Nanobody substitutions at a thioredoxin interface

The target was an archaeal thioredoxin: MSSELEEIRQKKMQELIKTTSSTQSGGNGFPSAPVVVTDENFEETIKKYPNVVVDCWAPWCGPCRTLSPTIDAMAKDYTGKVVFTKLNTDENINVASKFRIMSIPTLLYFKNGSLVDKTVGALPRPMLESQLKKHLA

The starting nanobody, numbered sequentially, was: QWQLVESGGGLVQAGGSLRLSCTASGFTVSRTHNGWYRQTAGNEREWVAFIETSGKTRYADSVKGRFTISRDNAKNTVYLQMNSLKPEDTAVYYCAAAVEFGGYVQYYWGQGTPVTVSS

Co-folded model of the target and the binder:
Amino acid sequence: MSSELEEIRQKKMQELIKTTSSTQSGGNGFPSAPVVVTDENFEETIKKYPNVVVDCWAPWCGPCRTLSPTIDAMAKDYTGKVVFTKLNTDENINVASKFRIMSIPTLLYFKNGSLVDKTVGALPRPMLESQLKKHLA
Amino acid sequence: QWQLVESGGGLVQAGGSLRLSCTASGFTVSRTHNGWYRQTAGNEREWVAFIETSGKTRYADSVKGRFTISRDNAKNTVYLQMNSLKPEDTAVYYCAAAVEFGGYVQYYWGQGTPVTVSS
Repeated sequence: MSSELEEIRQKKMQELIKTTSSTQSGGNGFPSAPVVVTDENFEETIKKYPNVVVDCWAPWCGPCRTLSPTIDAMAKDYTGKVVFTKLNTDENINVASKFRIMSIPTLLYFKNGSLVDKTVGALPRPMLESQLKKHLA
Repeated sequence: QWQLVESGGGLVQAGGSLRLSCTASGFTVSRTHNGWYRQTAGNEREWVAFIETSGKTRYADSVKGRFTISRDNAKNTVYLQMNSLKPEDTAVYYCAAAVEFGGYVQYYWGQGTPVTVSS
């Protein structure tokens, strides 16, 4: 039991490290998995790409875990069009406060560095895509 | 009406101790995730400590070994025991509760309690 939980935590940590490392792209330059964002790199990240989605989450949040596979899949499917990112709101309270994040998961939709939309909750993928596509014209 | 009320703030000398309380009404803290945050004169709000429904605790590096978060379910209260206080701990301290609903988690915040640590 406890060793199984520790293994799951280690795999999650490995995944986060791998995601952070994959943002070091010199070639094609476009992430195909969610990028970790923090209070320190948030502004740079949302300005670097024309379309950025920020998943505001926390490790203990059940609905956030429910949404996570959808975000991972969309990050892959929208490679070249939309960069998906993840913000841990426990550790990055300044961004969370700036956008008045009162519930999680919350998706913030950025176009050319400006917030253009927001969704709250672990919504089905078709609903998330409907909101996202409004801004991809 | 769901409310969190912080208390126990005040003026204390460096090296001293203070115990903050956060009492909930309208919901039970035993079924929530609770945290303490602080906001300094620089207007940045900073996470301090967190206690999960399970009782698992986490602390910011700046307070590890000095601060302890705990929960008293009988009093519906979350505590922050602050020891070995430093002037840089001067802030308004806020408690938060995170309540899970079916598809999201909602945060509730207290009004804050000021703490001043004099040198």

All structures and binding changes here were predicted by computation, not measured.

The first mutant combined Lys56Trp and Arg58Tyr in the binder's CDR2. Lys56 had no lasting contact, while Arg58 formed a salt bridge with target Asp90. Of the two designs, the start was the better predicted binder and remained the running best. The mutant could not be placed reliably, so blaming the missing Arg58 charge is only an inference.

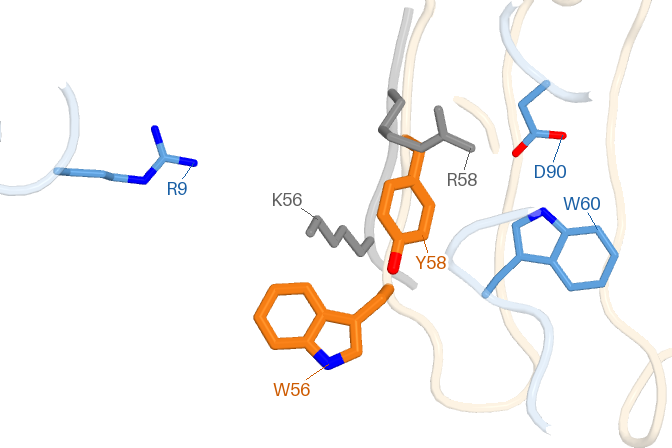
Lys56Trp and Arg58Tyr, with old side chains gray, new ones orange, and target Arg9, Trp60 and Asp90 blue. Only one of the repeated predictions is pictured each time, with dashes for its possible hydrogen bonds; a bond that most other predictions lack is treated as absent in the text.

Next, Lys56Arg changed the same unengaged lysine and was paired with Ala98Tyr in CDR3, where the alanine rested against target Trp60. The model estimated that this diminished binding. No dependable pose emerged, but tyrosine may have been too bulky for alanine's place.

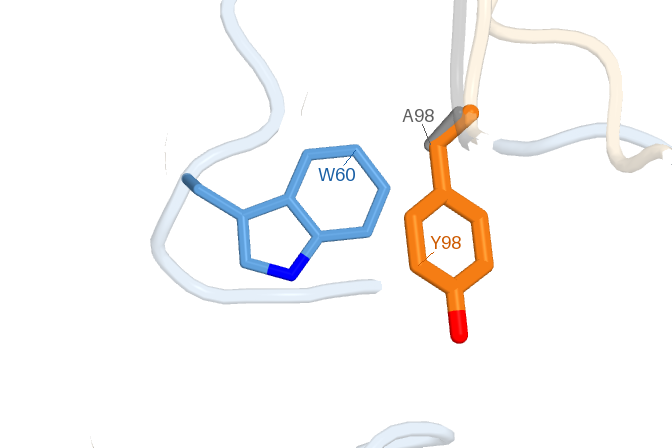
Ala98Tyr beside target Trp60.

Lys56Asp and Arg58Gln again replaced the free lysine and the arginine paired with target Asp90. This variant was a weaker predicted binder than the running best. Neither new residue made a lasting contact, and binder Arg45 lost its backbone hydrogen bond to target Asn94. Removing positive charge near an acidic target residue probably hurt.

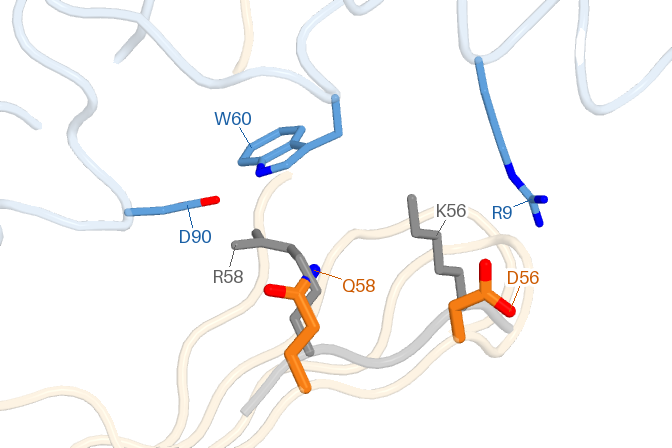
Arg58Gln and Lys56Asp with target Arg9, Trp60 and Asp90.

Phe50His changed a CDR2 residue lying against target Trp60, and Gly103Thr a CDR3 residue whose backbone hydrogen-bonded to that of target Ala122. Carrying both, the modelled complex appeared more stable, and the mutant became the running best. His50 only grazed target Asp90, while Thr103 kept the backbone bond and added packing against target Gly121 and Ala122. Binder Arg45 lost its contacts with target Ile93 and Asn94, and binder Tyr107 its hydrogen bond to target Thr89. Threonine's added surface may have outweighed these losses, though neither substitution was tested alone.

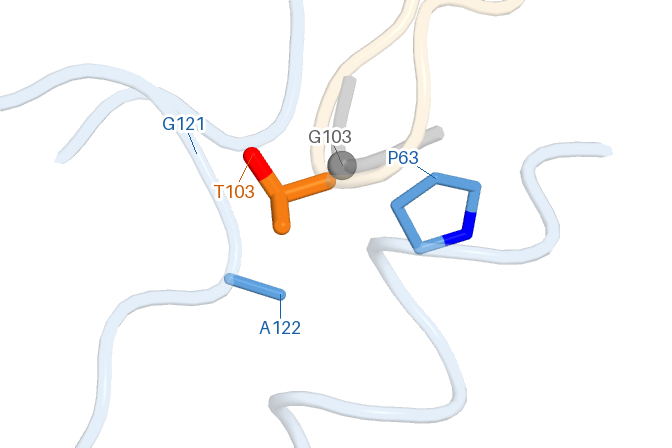
Gly103Thr with target Pro63, Gly121 and Ala122.

Glu100Val and Tyr104Ile altered CDR3, where Glu100 leaned on target Pro63 and Tyr104 covered target Ser103 and Val120. The binder bearing them was predicted to stick less well than the running best. Val100 scarcely reached Pro63, and the new isoleucine kept Val120 but traded Ser103 for target Gly121. The shorter, branched side chains perhaps fitted this surface less closely.

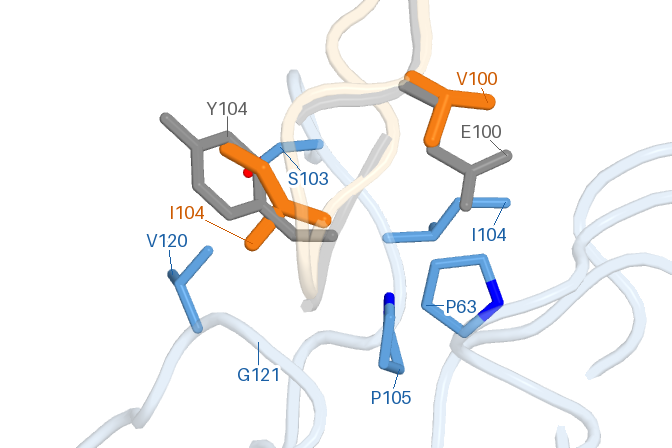
Tyr104Ile and Glu100Val with target Pro63, Ser103, Val120 and Gly121.

Ala98Tyr was then combined with Val105Phe. Both original CDR3 residues touched target Trp60, and Val105 also met target Pro63 and shared a backbone hydrogen bond with target Ile104. Between this mutant and the running best, the prediction favored the running best. The new residues kept those contacts, Phe105 added target Cys61, and binder Tyr107 regained target Thr89, but binder Glu100 left Pro63. The extra bulk may have strained the loop despite the added contacts.

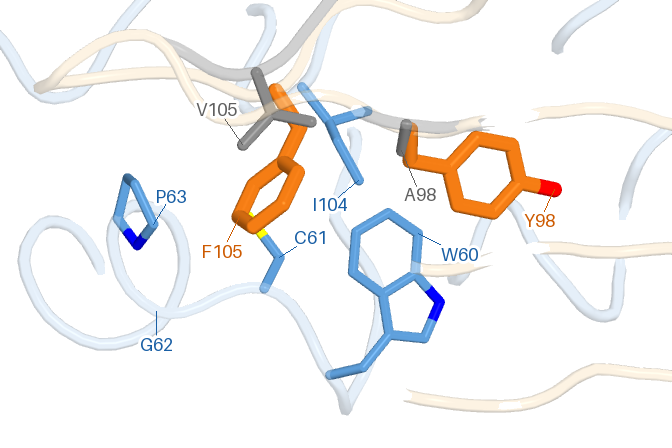
Val105Phe and Ala98Tyr near target Trp60, Cys61, Pro63 and Ile104, with the old binder laid onto the new pose.

His50Asn and Val105Asp replaced the histidine grazing target Asp90 and the valine against target Trp60 and Pro63. The model estimated a large loss of binding. It gave no trustworthy pose, but burying a carboxylate against those nonpolar residues would likely be costly.

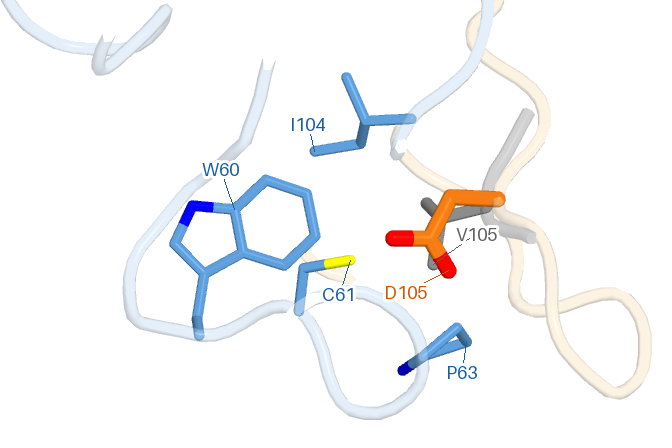
Val105Asp near target Trp60, Cys61, Pro63 and Ile104, with the mutant laid onto the earlier design's pose.

Glu100Asp and Tyr107Asn followed. Glu100 touched target Pro63, while Tyr107, also in CDR3, nestled against target Trp60, Met102 and Ile104. The variant was computed to be a weaker binder than the running best. Asp100 only brushed Pro63, and Asn107 retained just the backbone bond to Met102. Binder Thr103 also lost its packing, and binder Gln106 its hydrogen bond to Met102, suggesting that the shorter side chains loosened the wider loop.

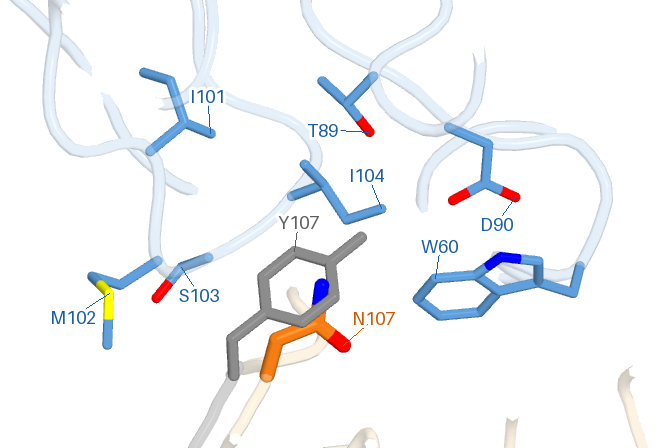
Tyr107Asn with target Trp60, Met102 and Ile104.

Tyr104Asp with Tyr107Asn replaced both the ring on target Ser103 and Val120 and the ring on target Trp60, Met102 and Ile104. The modelled complex appeared far less stable than the running best. Asp104 still touched Val120, and both it and the binder's Val105 backbone hydrogen-bonded to Ser103. However, Asn107 again kept only its backbone bond, and binder Gln106 again let go of Met102. New polar bonds apparently could not replace aromatic packing.

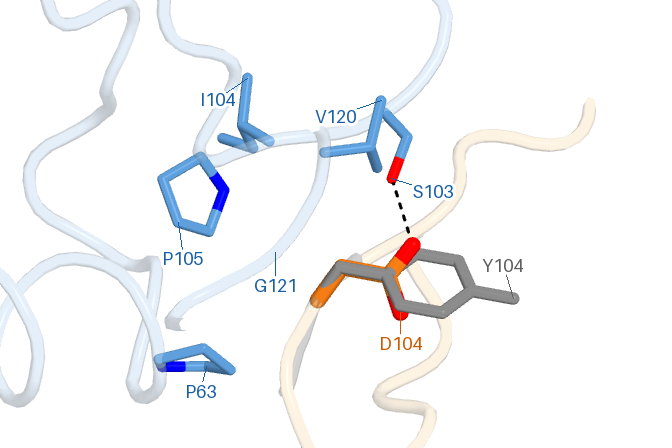
Tyr104Asp with target Ser103 and Val120.

Glu52Asp shortened a CDR2 residue that skimmed target Trp60, and Gln106Leu replaced the CDR3 amide bonded to the backbone of target Met102. This binder was expected to stick worse than the running best. Asp52 made no lasting contact, Leu106 lay against Met102, and binder Arg45 regained target Ile93. Leucine's side chain cannot hydrogen-bond, which may explain part of the loss.

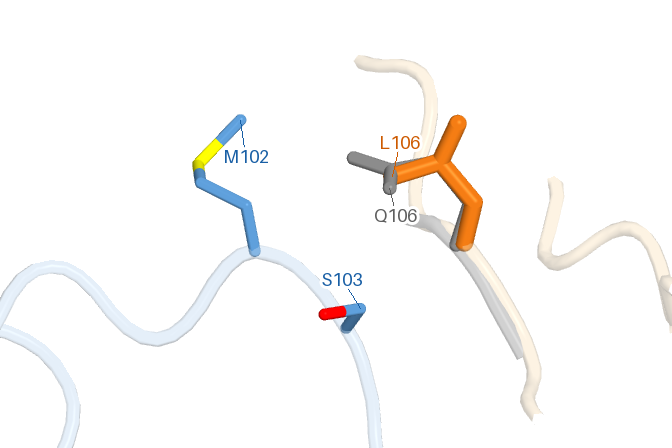
Gln106Leu with target Met102 and Ser103.

Thr103Lys and Tyr104Lys put positive charges where threonine had touched target Gly121 and Ala122, and tyrosine target Ser103 and Val120. Neither design was clearly the better predicted binder, so the running best stayed. Lys103 kept its packing and backbone bond with Ala122, and Lys104 kept Val120. Lysine's long hydrocarbon stem probably supplied enough packing while its charge stayed in water.

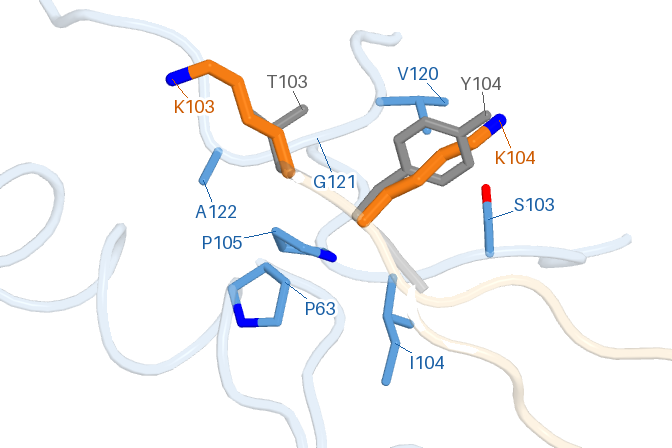
Tyr104Lys and Thr103Lys with target Ser103, Val120, Gly121 and Ala122.

Val105Leu and Tyr107Asp replaced the valine on target Trp60 and Pro63 and the tyrosine on target Trp60, Met102 and Ile104. The model estimated that binding fell sharply, and it could not position the mutant with confidence. Trading an aromatic ring for a charge on this nonpolar patch was the likelier cause, though leucine's extra size may have contributed.

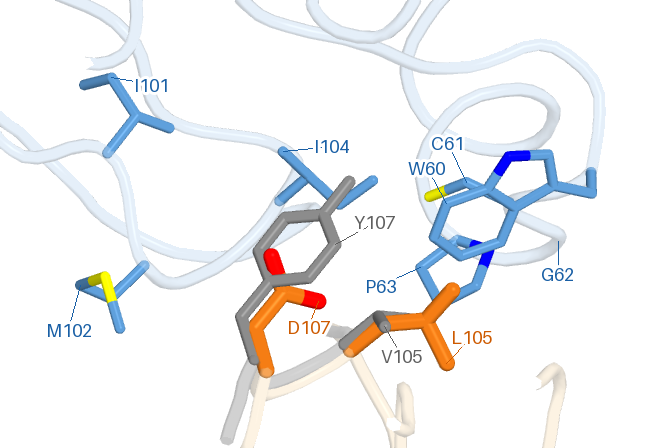
Val105Leu and Tyr107Asp with target Trp60, Pro63, Met102 and Ile104.

His33Phe changed a CDR1 residue against target Trp60, and Thr57Leu a CDR2 residue with no regular target partner. This mutant was a stronger predicted binder and became the running best. Phe33 still lay against Trp60, and Leu57 remained unengaged. A less polar ring plausibly suited the tryptophan better, although an indirect effect of Leu57 cannot be excluded.

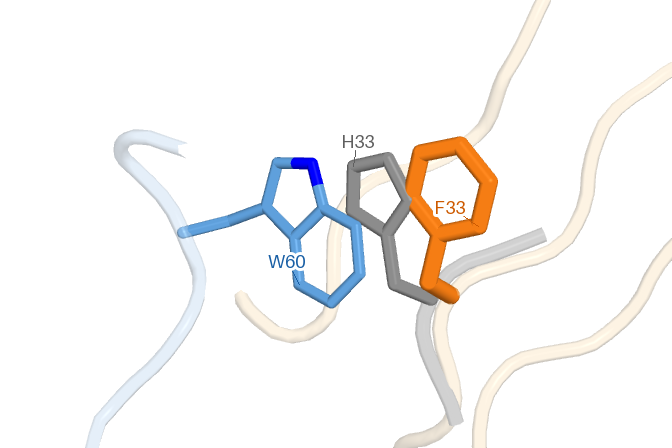
His33Phe beside target Trp60.

His50Phe put the original phenylalanine back where histidine had grazed target Asp90, and Tyr104Phe removed the hydroxyl from the ring on target Ser103 and Val120. The modelled complex appeared more stable, and both substitutions entered the running best. Phe50 now pressed against Asp90, Phe104 kept Val120 but left Ser103, and binder Arg58 gained packing and a salt bridge with Asp90. Closer contact around Asp90, a less polar ring on Val120, or both could account for the gain.

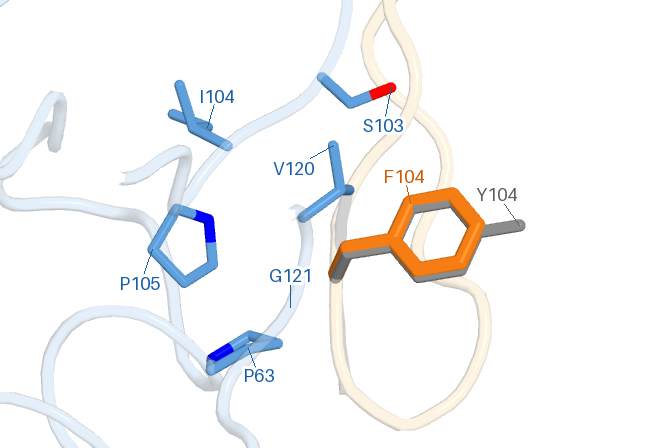
Tyr104Phe with target Ser103 and Val120.

Phe33Tyr added a hydroxyl to the ring on target Trp60, while Val105Ala trimmed a side chain then touching target Trp60, Cys61, Pro63 and Ile104. This binder was predicted to stick far worse than the running best. Tyr33 kept Trp60 and hydrogen-bonded to target Asp90, but Ala105 retained only Trp60 and its backbone bond to Ile104. Other contacts shifted both ways, with binder Glu52 leaving Trp60 and binder Tyr107 regaining target Thr89. The gap left by valine's missing methyl groups probably outweighed the new polar bonds, though a cost from Tyr33 remains possible.

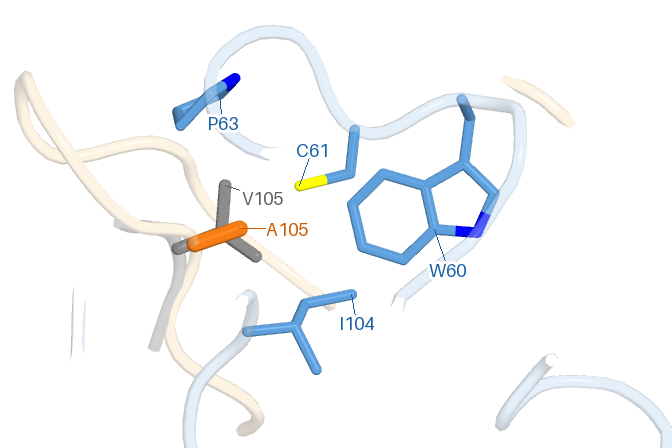
Val105Ala with target Trp60, Cys61, Pro63 and Ile104.

The best design overall carried His33Phe, Thr57Leu, Gly103Thr and Tyr104Phe, with Phe50 restored, and was predicted to bind far better than the start.

Its sequence was: QWQLVESGGGLVQAGGSLRLSCTASGFTVSRTFNGWYRQTAGNEREWVAFIETSGKLRYADSVKGRFTISRDNAKNTVYLQMNSLKPEDTAVYYCAAAVEFGTFVQYYWGQGTPVTVSS

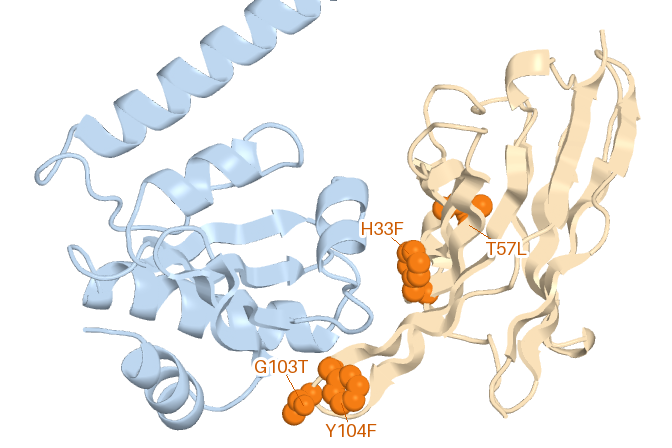
The final complex, with the target pale blue, the binder pale orange, and side chains that differ from the start as orange spheres.

For this target, the predictions favor a binder that covers the nonpolar patch around target Trp60 while the backbones of binder residues 103, 105 and 107 hydrogen-bond to those of target Ala122, Ile104 and Met102. Because substitutions came in pairs, preferences at single positions are inferred. The clearest are a medium-sized nonpolar valine at binder position 105 and an aromatic tyrosine at 107. Around them, the predictions favor a small residue at 98, phenylalanine at 33, 50 and 104, and a side chain able to pack at 103, although lysines at 103 and 104 were tolerated together. They also favor keeping binder Arg58 opposite target Asp90 and Glu91, the hydrogen-bonding amide of Gln106, and the reach of Glu52 and Glu100. They disfavor bulk at 98, shrinking, enlarging or charging Val105, and short polar or acidic residues at 107, even when new hydrogen bonds appear nearby.